# Mutating a minibinder against a DA1-like protein

The target was a DA1 protein-like protein, possibly a single domain of it. The binding site was mostly helical, with hydrophobic and aromatic side chains bordered by polar loops and a short stretch of strand. The binder was an 87-residue helical miniprotein with a charged tail.

Target sequence: MVFKINGENWILQFVRPNSEELRRSDGVYTLGVTDDNIKTVSIAKGMSDYMTNKVLCHELVHCYSFSYDCHIDMPTEEIIADFMSLYGRDIIYLADDILHNVLEKRYG

Starting binder: ESLLEAMRENNPAEGFVLGLLKIKDEEQIDEFFDALGELLRENRGNPRARRLLRGLDAIRESFRRAFRRARREAREGDDDDDDDRRR

The two are predicted to dock like this:
Amino acid sequence: MVFKINGENWILQFVRPNSEELRRSDGVYTLGVTDDNIKTVSIAKGMSDYMTNKVLCHELVHCYSFSYDCHIDMPTEEIIADFMSLYGRDIIYLADDILHNVLEKRYG
Amino acid sequence: ESLLEAMRENNPAEGFVLGLLKIKDEEQIDEFFDALGELLRENRGNPRARRLLRGLDAIRESFRRAFRRARREAREGDDDDDDDRRR
């Protein structure tokens, strides 16, 4: 699957658990990896929809950071990615609900 | 309110993520969460807004603690390598 961030095309792929695409530079296998060299996000197959969504939200933070050239240190970016995996979706859904209510109250 | 403006864009997820990625110090943590808190207080009639507002201070302090820890690790320069293109 291809998606675009800040004018750059990214590839999303699902791979078997413990595939080389999921191996970090320290040798540890993870559930998701974002690789800016090939503009590819790799996510382990076989997870629930809930877990897949959390991992994707985490990796998307890295995509935005790379595509917008944020140059954030790894530990800080991971905190932001973890926050998005835990709270980001819920806050954005709530914001959508609030915006729909505000627009209706403004005139309807 | 930069958060409200980001939510007006065609992609609220993008604006929220970019807002978080702009946080460079603890003052900006407070600016981000103050803006979110203001939006929620303006919408107190919504039960979701009230629930999130009740937990917002705890969420902010949890983020602050993690952020402080991450900045210490970044300053220490721990023994990781130069893997800044693959995360």
């Amino acid at each position: 699957m291809v998606f675009k961030i800040n004018g750059e095309n990214w590839i999303l792929q699902f791979v078997r658990p413990n595939s080389e695409e999921l191996r970090r530079s320290d040798g540890v296998y993870t559930l998701g990896v974002t690789d800016d060299n090939i503009k590819t996000v790799s996510i382990a197959k076989g997870m629930s929809d809930y877990m897949t969504n959390k991992v994707l939200c985490h990796e998307l933070v890295h995509c935005y950071s790379f595509s917008y050239d944020c140059h954030i240190d790894m530990p800080t970016e991971e905190i932001i990615a973890d926050f998005m995996s835990l709270y980001g979706r819920d806050i954005i859904y709530l914001a959508d609900d609030i915006l729909h209510n505000v627009l209706e109250k403004r005139y309807g | 309110e930069s958060l409200l403006e980001a939510m007006r864009e065609n992609n609220p997820a993008e604006g929220f993520v970019l807002g978080l990625l702009k946080i460079k110090d603890e003052e900006q943590i407070d600016e981000f969460f103050d803006a979110l808190g203001e939006l929620l207080r303006e919408n107190r009639g919504n039960p979701r807004a009230r629930r999130l507002l009740r937990g917002l201070d705890a969420i902010r302090e949890s983020f602050r603690r993690a952020f402080r820890r991450a900045r210490r690790e970044a300053r220490e320069g721990d023994d990781d390598d130069d893997d800044d293109r693959r995360r």

All structures and effects on binding were computed, and none was measured. Each mutant was built on the best design so far, called the reference, and compared with it. Mutations always refer to binder positions.

## 1. L21I

L21I left the binder with much weaker predicted binding. In helix 2, L21 had nestled among target Y64, S65, C70, I72 and I80. Isoleucine lost S65 and I80, and binder V17 lost target V61. Branching closer to the backbone probably gave the side chain the wrong shape for this pocket, despite equal size.

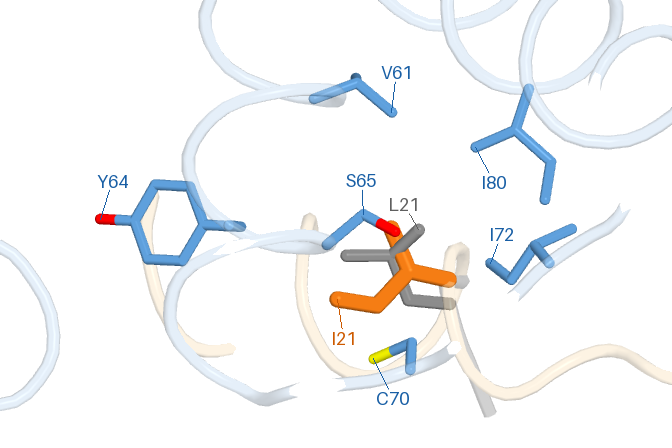
L21I with target Y64, S65, C70, I72 and I80, showing the old side chain in gray, the new one in orange and target residues in blue. Each close-up shows one of several predicted models, with close polar atoms joined by dashes; the text goes by what most predictions agree on, which may be fewer bonds.

## 2. A70S

Under A70S, the computed affinity dropped sharply. In helix 4, A70 had rested against target P75 and T76. Serine kept P75 and hydrogen-bonded to target D73 but lost T76, while binder E73 and A74 lost their contacts. Even a new salt bridge from binder R48 to target D97 did not compensate. This close helix contact seemed to favor a small nonpolar group.

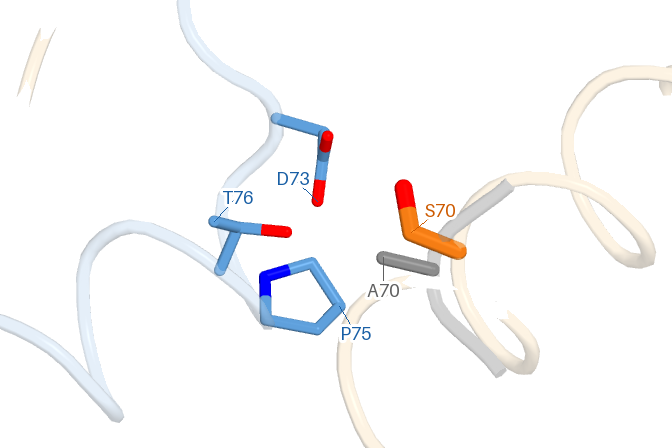
A70S with target D73, P75 and T76, the old binder superimposed on the new pose.

## 3. R86E

In this model, R86E appeared to make the binder worse at binding. The tail residue R86 had formed a salt bridge with target D35 and hydrogen bonds to the backbone of target E21 and R23. Glutamate only grazed target T34, D35 and N37, plausibly because the aspartate repelled it.

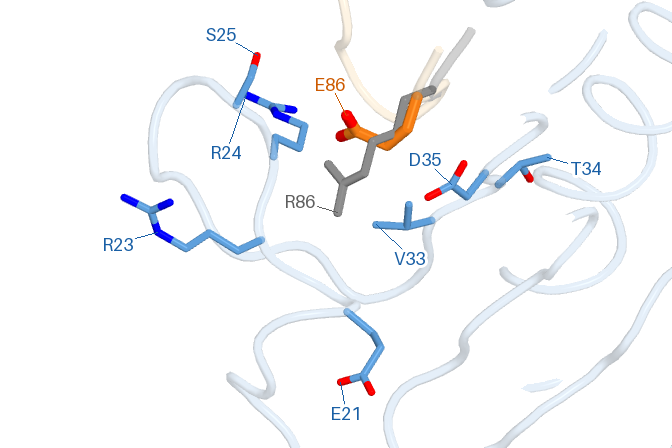
R86E with target E21, R23, T34 and D35.

## 4. A70R

The A70R mutant looked, by prediction, like a far worse binder than the reference. Arginine kept target P75, traded T76 for I79 and formed a salt bridge with D82. The pose shifted, however, and binder E73 and A74 again lost their contacts. As with serine, a new polar bond apparently could not replace alanine's close fit.

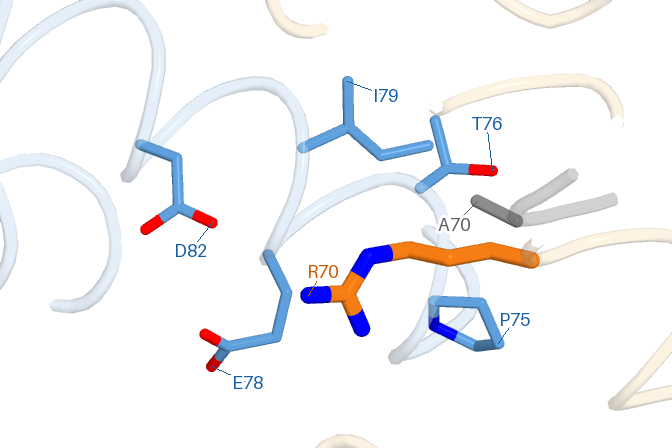
A70R with target P75, T76, I79 and D82.

## 5. R86Q

R86Q was assessed next, and the modelled binder performed like the reference. Glutamine gave up the salt bridge and the bonds to the target backbone, but still lay against target D35 and hydrogen-bonded to it. Together with R86E, this suggested that a partner for D35 mattered more than a positive charge.

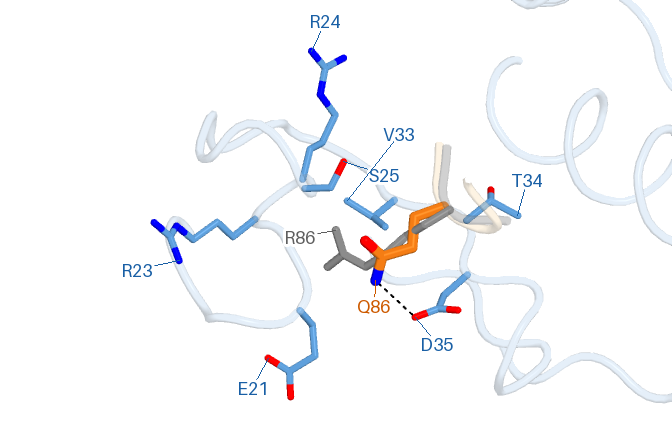
R86Q with target E21, R23 and D35.

## 6. R85H

R85H rendered the binder less potent in the prediction. In the tail, R85 had held target D36 through a salt bridge and backbone hydrogen bonding. The pose shifted, and histidine instead met target G32, T34, H58, E59 and H62. These new partners seemingly did not make up for losing the D36 anchor.

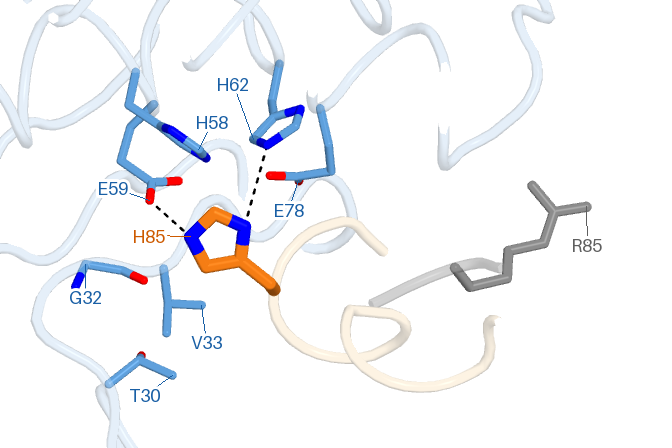
R85H with target G32, H58, E59 and H62, the old binder superimposed on the new pose.

## 7. R71E

R71E left a binder that was predicted to be weaker. In helix 4, R71 had only brushed target D73 and T76, and glutamate made no lasting contact. Direct contacts explained little, though reversing the charge near D73 may have introduced repulsion.

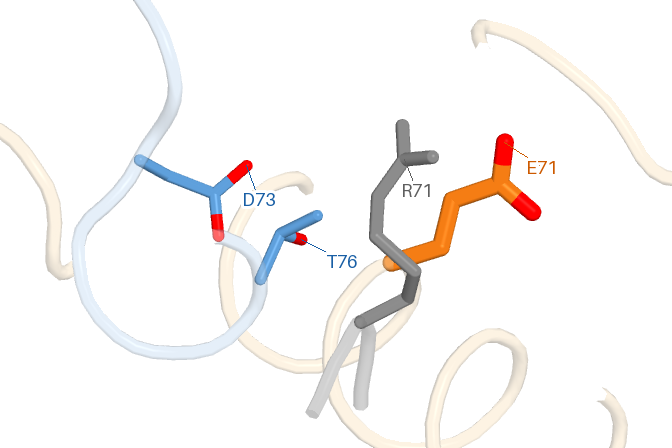
R71E with target D73 and T76.

## 8. L21H

Under L21H, the expected affinity fell steeply. The mutant could not be placed reliably on the target, so its contacts were unknown. A flat, polar ring was probably a poor match for the pocket between target Y64, I72 and I80. With L21I, this pointed to a need for both leucine's shape and its hydrophobicity.

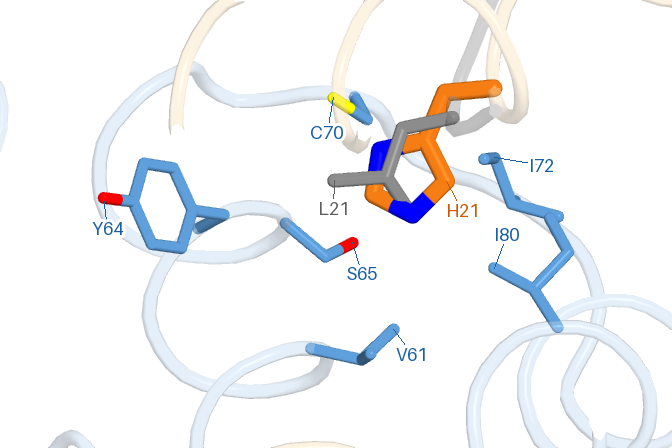
L21H with target Y64, S65, C70, I72 and I80.

## 9. L40Y

In this model, L40Y appeared to weaken binding. L40, in helix 3, had made only glancing contact with target L94, whereas tyrosine leaned firmly against it. The added contact did not explain the decline, although the larger ring might have crowded the binder's own helices.

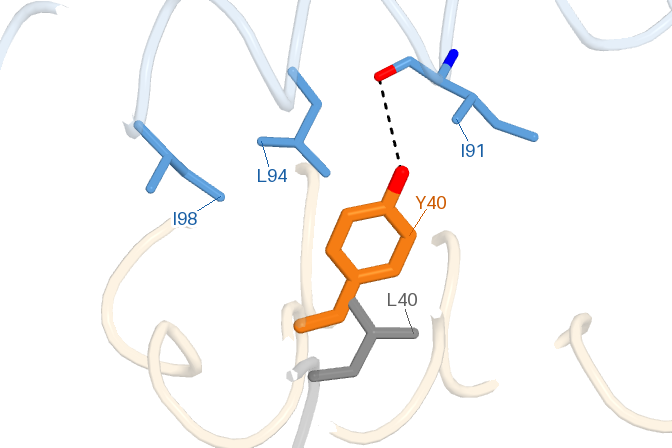
L40Y with target I91, L94 and I98.

## 10. V17I

The V17I mutant looked like a better binder than the reference in the prediction. Like valine, isoleucine in helix 2 sat against target V61, Y64 and M84, and its extra carbon probably filled that hydrophobic space more fully. Binder L18 also gained target Y64, and binder R87 formed a salt bridge with target E78. V17I was carried forward in the new reference.

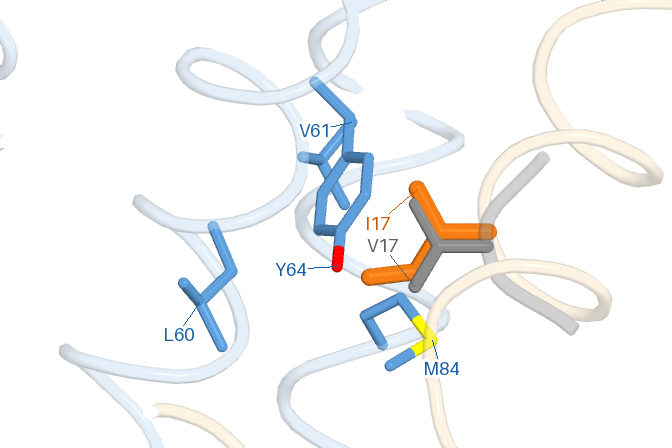
V17I with target L60, V61, Y64 and M84.

## 11. L20S

When L20S was assessed, its computed binding fell far short of the reference. L20, in helix 2, had covered target I80, F83 and M84. No trustworthy arrangement emerged for the serine mutant. A small polar side chain presumably left this central hydrophobic patch unfilled.

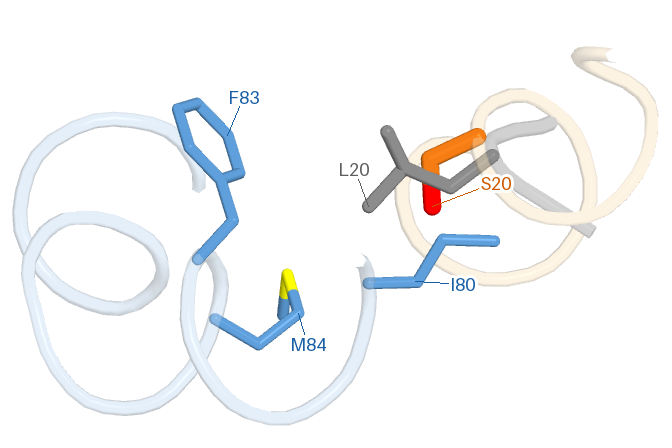
L20S with target I80, F83 and M84.

## 12. A49E

A49E rendered the modelled binder much less potent. Both residues at this helix 4 position touched target L94, so the mutation put a charge against a hydrophobic side chain, which was probably costly. Elsewhere, binder P12 and L40 gained contacts, while binder F67 lost target I79 and the tail lost its links to target D36 and E78.

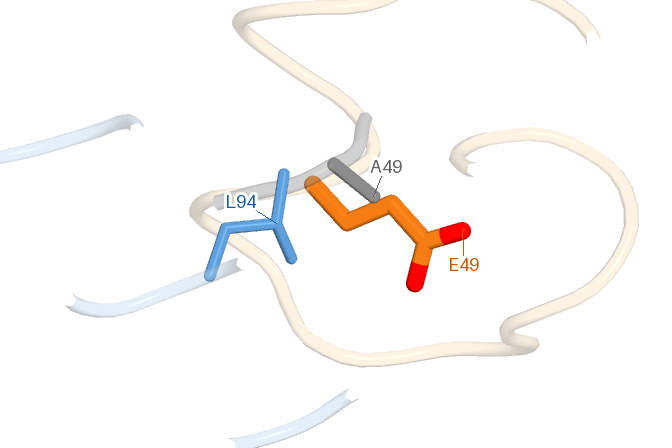
A49E with target L94.

## 13. F33L

F33L left the binder much weaker by prediction. From helix 3, F33 had reached target F83, but leucine held no consistent contact with the target. Binder E73 and A74 also came away. The aromatic ring's longer reach seemed necessary to span the gap to F83.

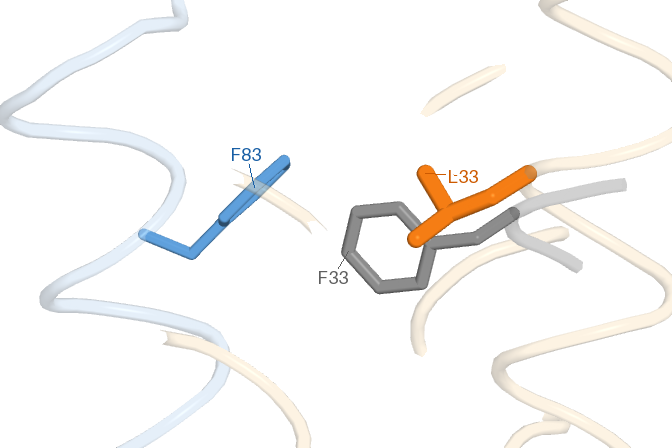
F33L with target F83.

## 14. E14Y

Under E14Y, the predicted affinity moved downward. In helix 2, E14 had lain against target Y64 and hydrogen-bonded to target Y68. Tyrosine kept only Y64, and binder R87 lost its salt bridge to target E78. The carboxylate was probably better placed to accept a bond from the Y68 hydroxyl.

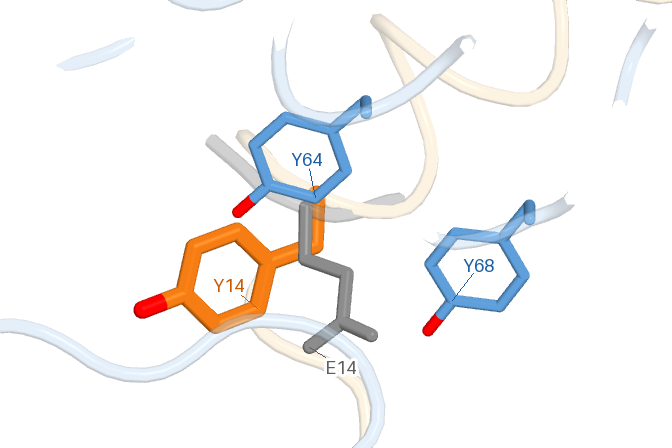
E14Y with target Y64 and Y68.

## 15. I59L

In this model, I59L appeared to leave the binder worse at binding. Both side chains at this helix 4 position met target F83 and Y87, and the contact changes were in the tail, including loss of the salt bridge to target E78. The local contacts offered no explanation, though isoleucine may have fitted the rings more snugly.

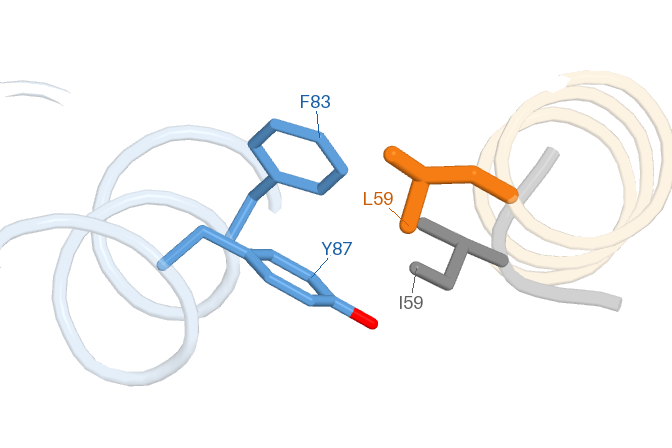
I59L with target F83 and Y87.

## 16. F16L

The F16L mutant was predicted to be a better binder than the reference. In helix 2, F16 had contacted target F83, M84 and I91, and leucine kept M84 and I91. Binder L4 gained target I98 and binder M7 gained I91 and A95, although binder F67 lost target I79 and R87 lost E78. The smaller side chain may have let helix 1 settle closer. F16L joined V17I in the new reference.

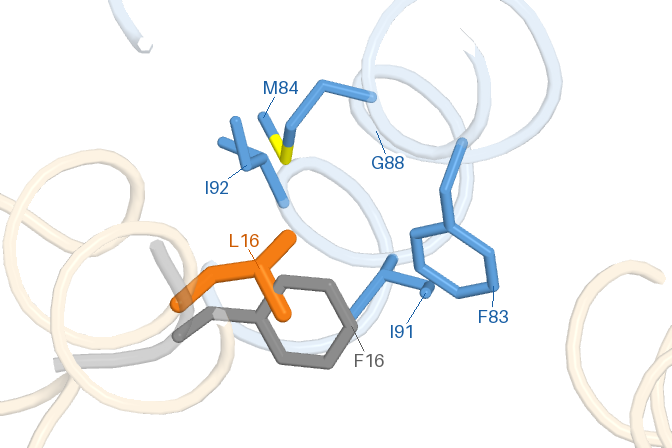
F16L with target F83, M84 and I91.

## 17. F63L

F63L was assessed, and its modelled binding badly underperformed the reference. In helix 4, F63 had pressed against target I79 and F83, whereas leucine only skimmed I79. Binder F32 also lost target F83, and binder M7 lost I91 and A95. As at position 33, leucine seemed too short to do the ring's job.

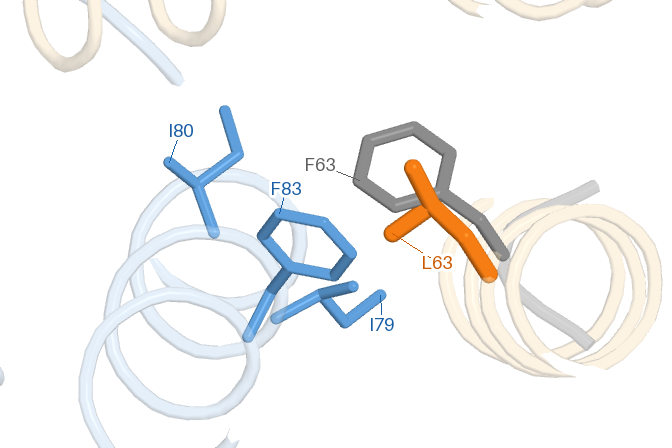
F63L with target I79, I80 and F83.

## 18. N46W

N46W rendered the binder neither more nor less potent in the calculation. The loop residue N46 had touched target L94 and hydrogen-bonded to target D97. Tryptophan lost that bond but spread over target L94, D97 and N101. The added surface may have offset the loss, and the reference kept asparagine.

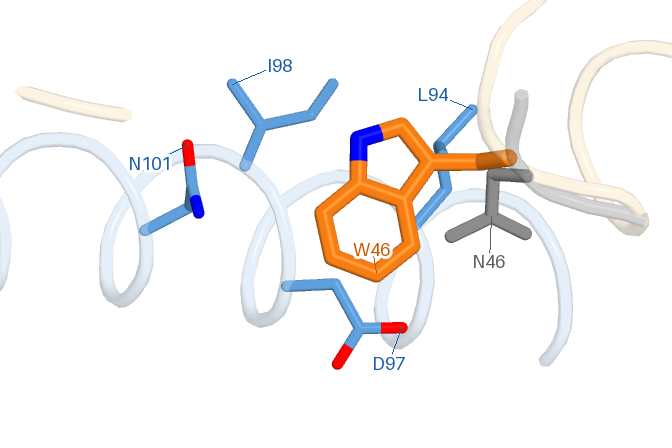
N46W with target L94, D97 and N101.

## 19. A66K

A66K left a binder predicted to be equally good. Alanine and lysine at this helix 4 position both touched target I79. Lysine's carbon chain could probably maintain that contact while its charge pointed toward solvent. The mutation was not carried forward.

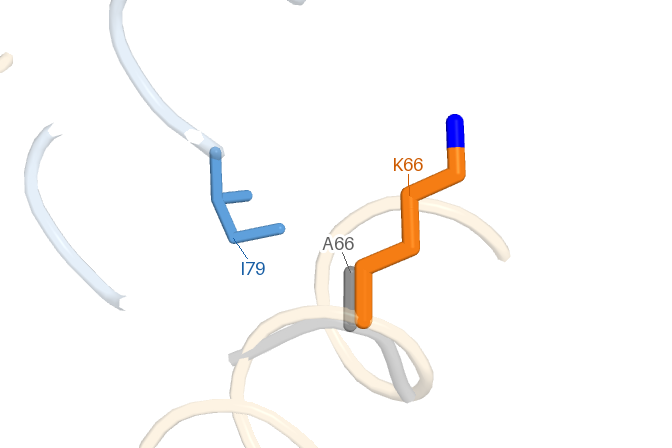
A66K with target I79.

## The final design

The best design carried F16L+V17I. It was predicted to bind better than the starting binder, and its interface was modelled with confidence.

Final binder: ESLLEAMRENNPAEGLILGLLKIKDEEQIDEFFDALGELLRENRGNPRARRLLRGLDAIRESFRRAFRRARREAREGDDDDDDDRRR

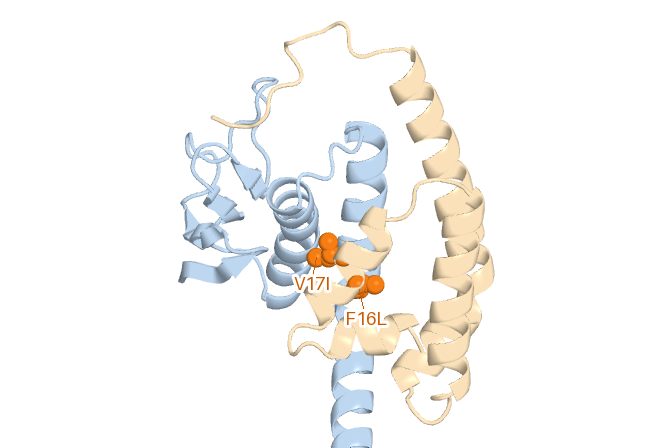
The final complex, with the target in pale blue, the binder in pale orange and the side chains that differ from the start as orange spheres.

## What the predictions favored for this target

The predictions favored a closely fitted hydrophobic face on binder helix 2. This meant leucine at 16 against target M84 and I91, isoleucine at 17 against V61, Y64 and M84, leucine at 20 over I80, F83 and M84, and leucine at 21 near Y64 and I80. Around target F83, binder positions 33 and 63 did best with phenylalanine and 59 with isoleucine. Alanine suited binder position 70, against target P75 and T76, and position 49, against target L94.

At the edges, the predictions favored binder E14 as a hydrogen-bond partner for target Y68, arginine over histidine at binder position 85 near target D36, and arginine or glutamine at 86 beside target D35. Binder positions 46 and 66 tolerated larger residues without gain.

The changes to avoid were polar residues at binder positions 20, 21, 49 and 70, glutamate at 71 or 86 near target aspartates, and tyrosine at 14 or 40. Even swaps between leucine and isoleucine lowered predicted binding at 21 and 59, so hydrophobic side chains had to be chosen for their shape at each position.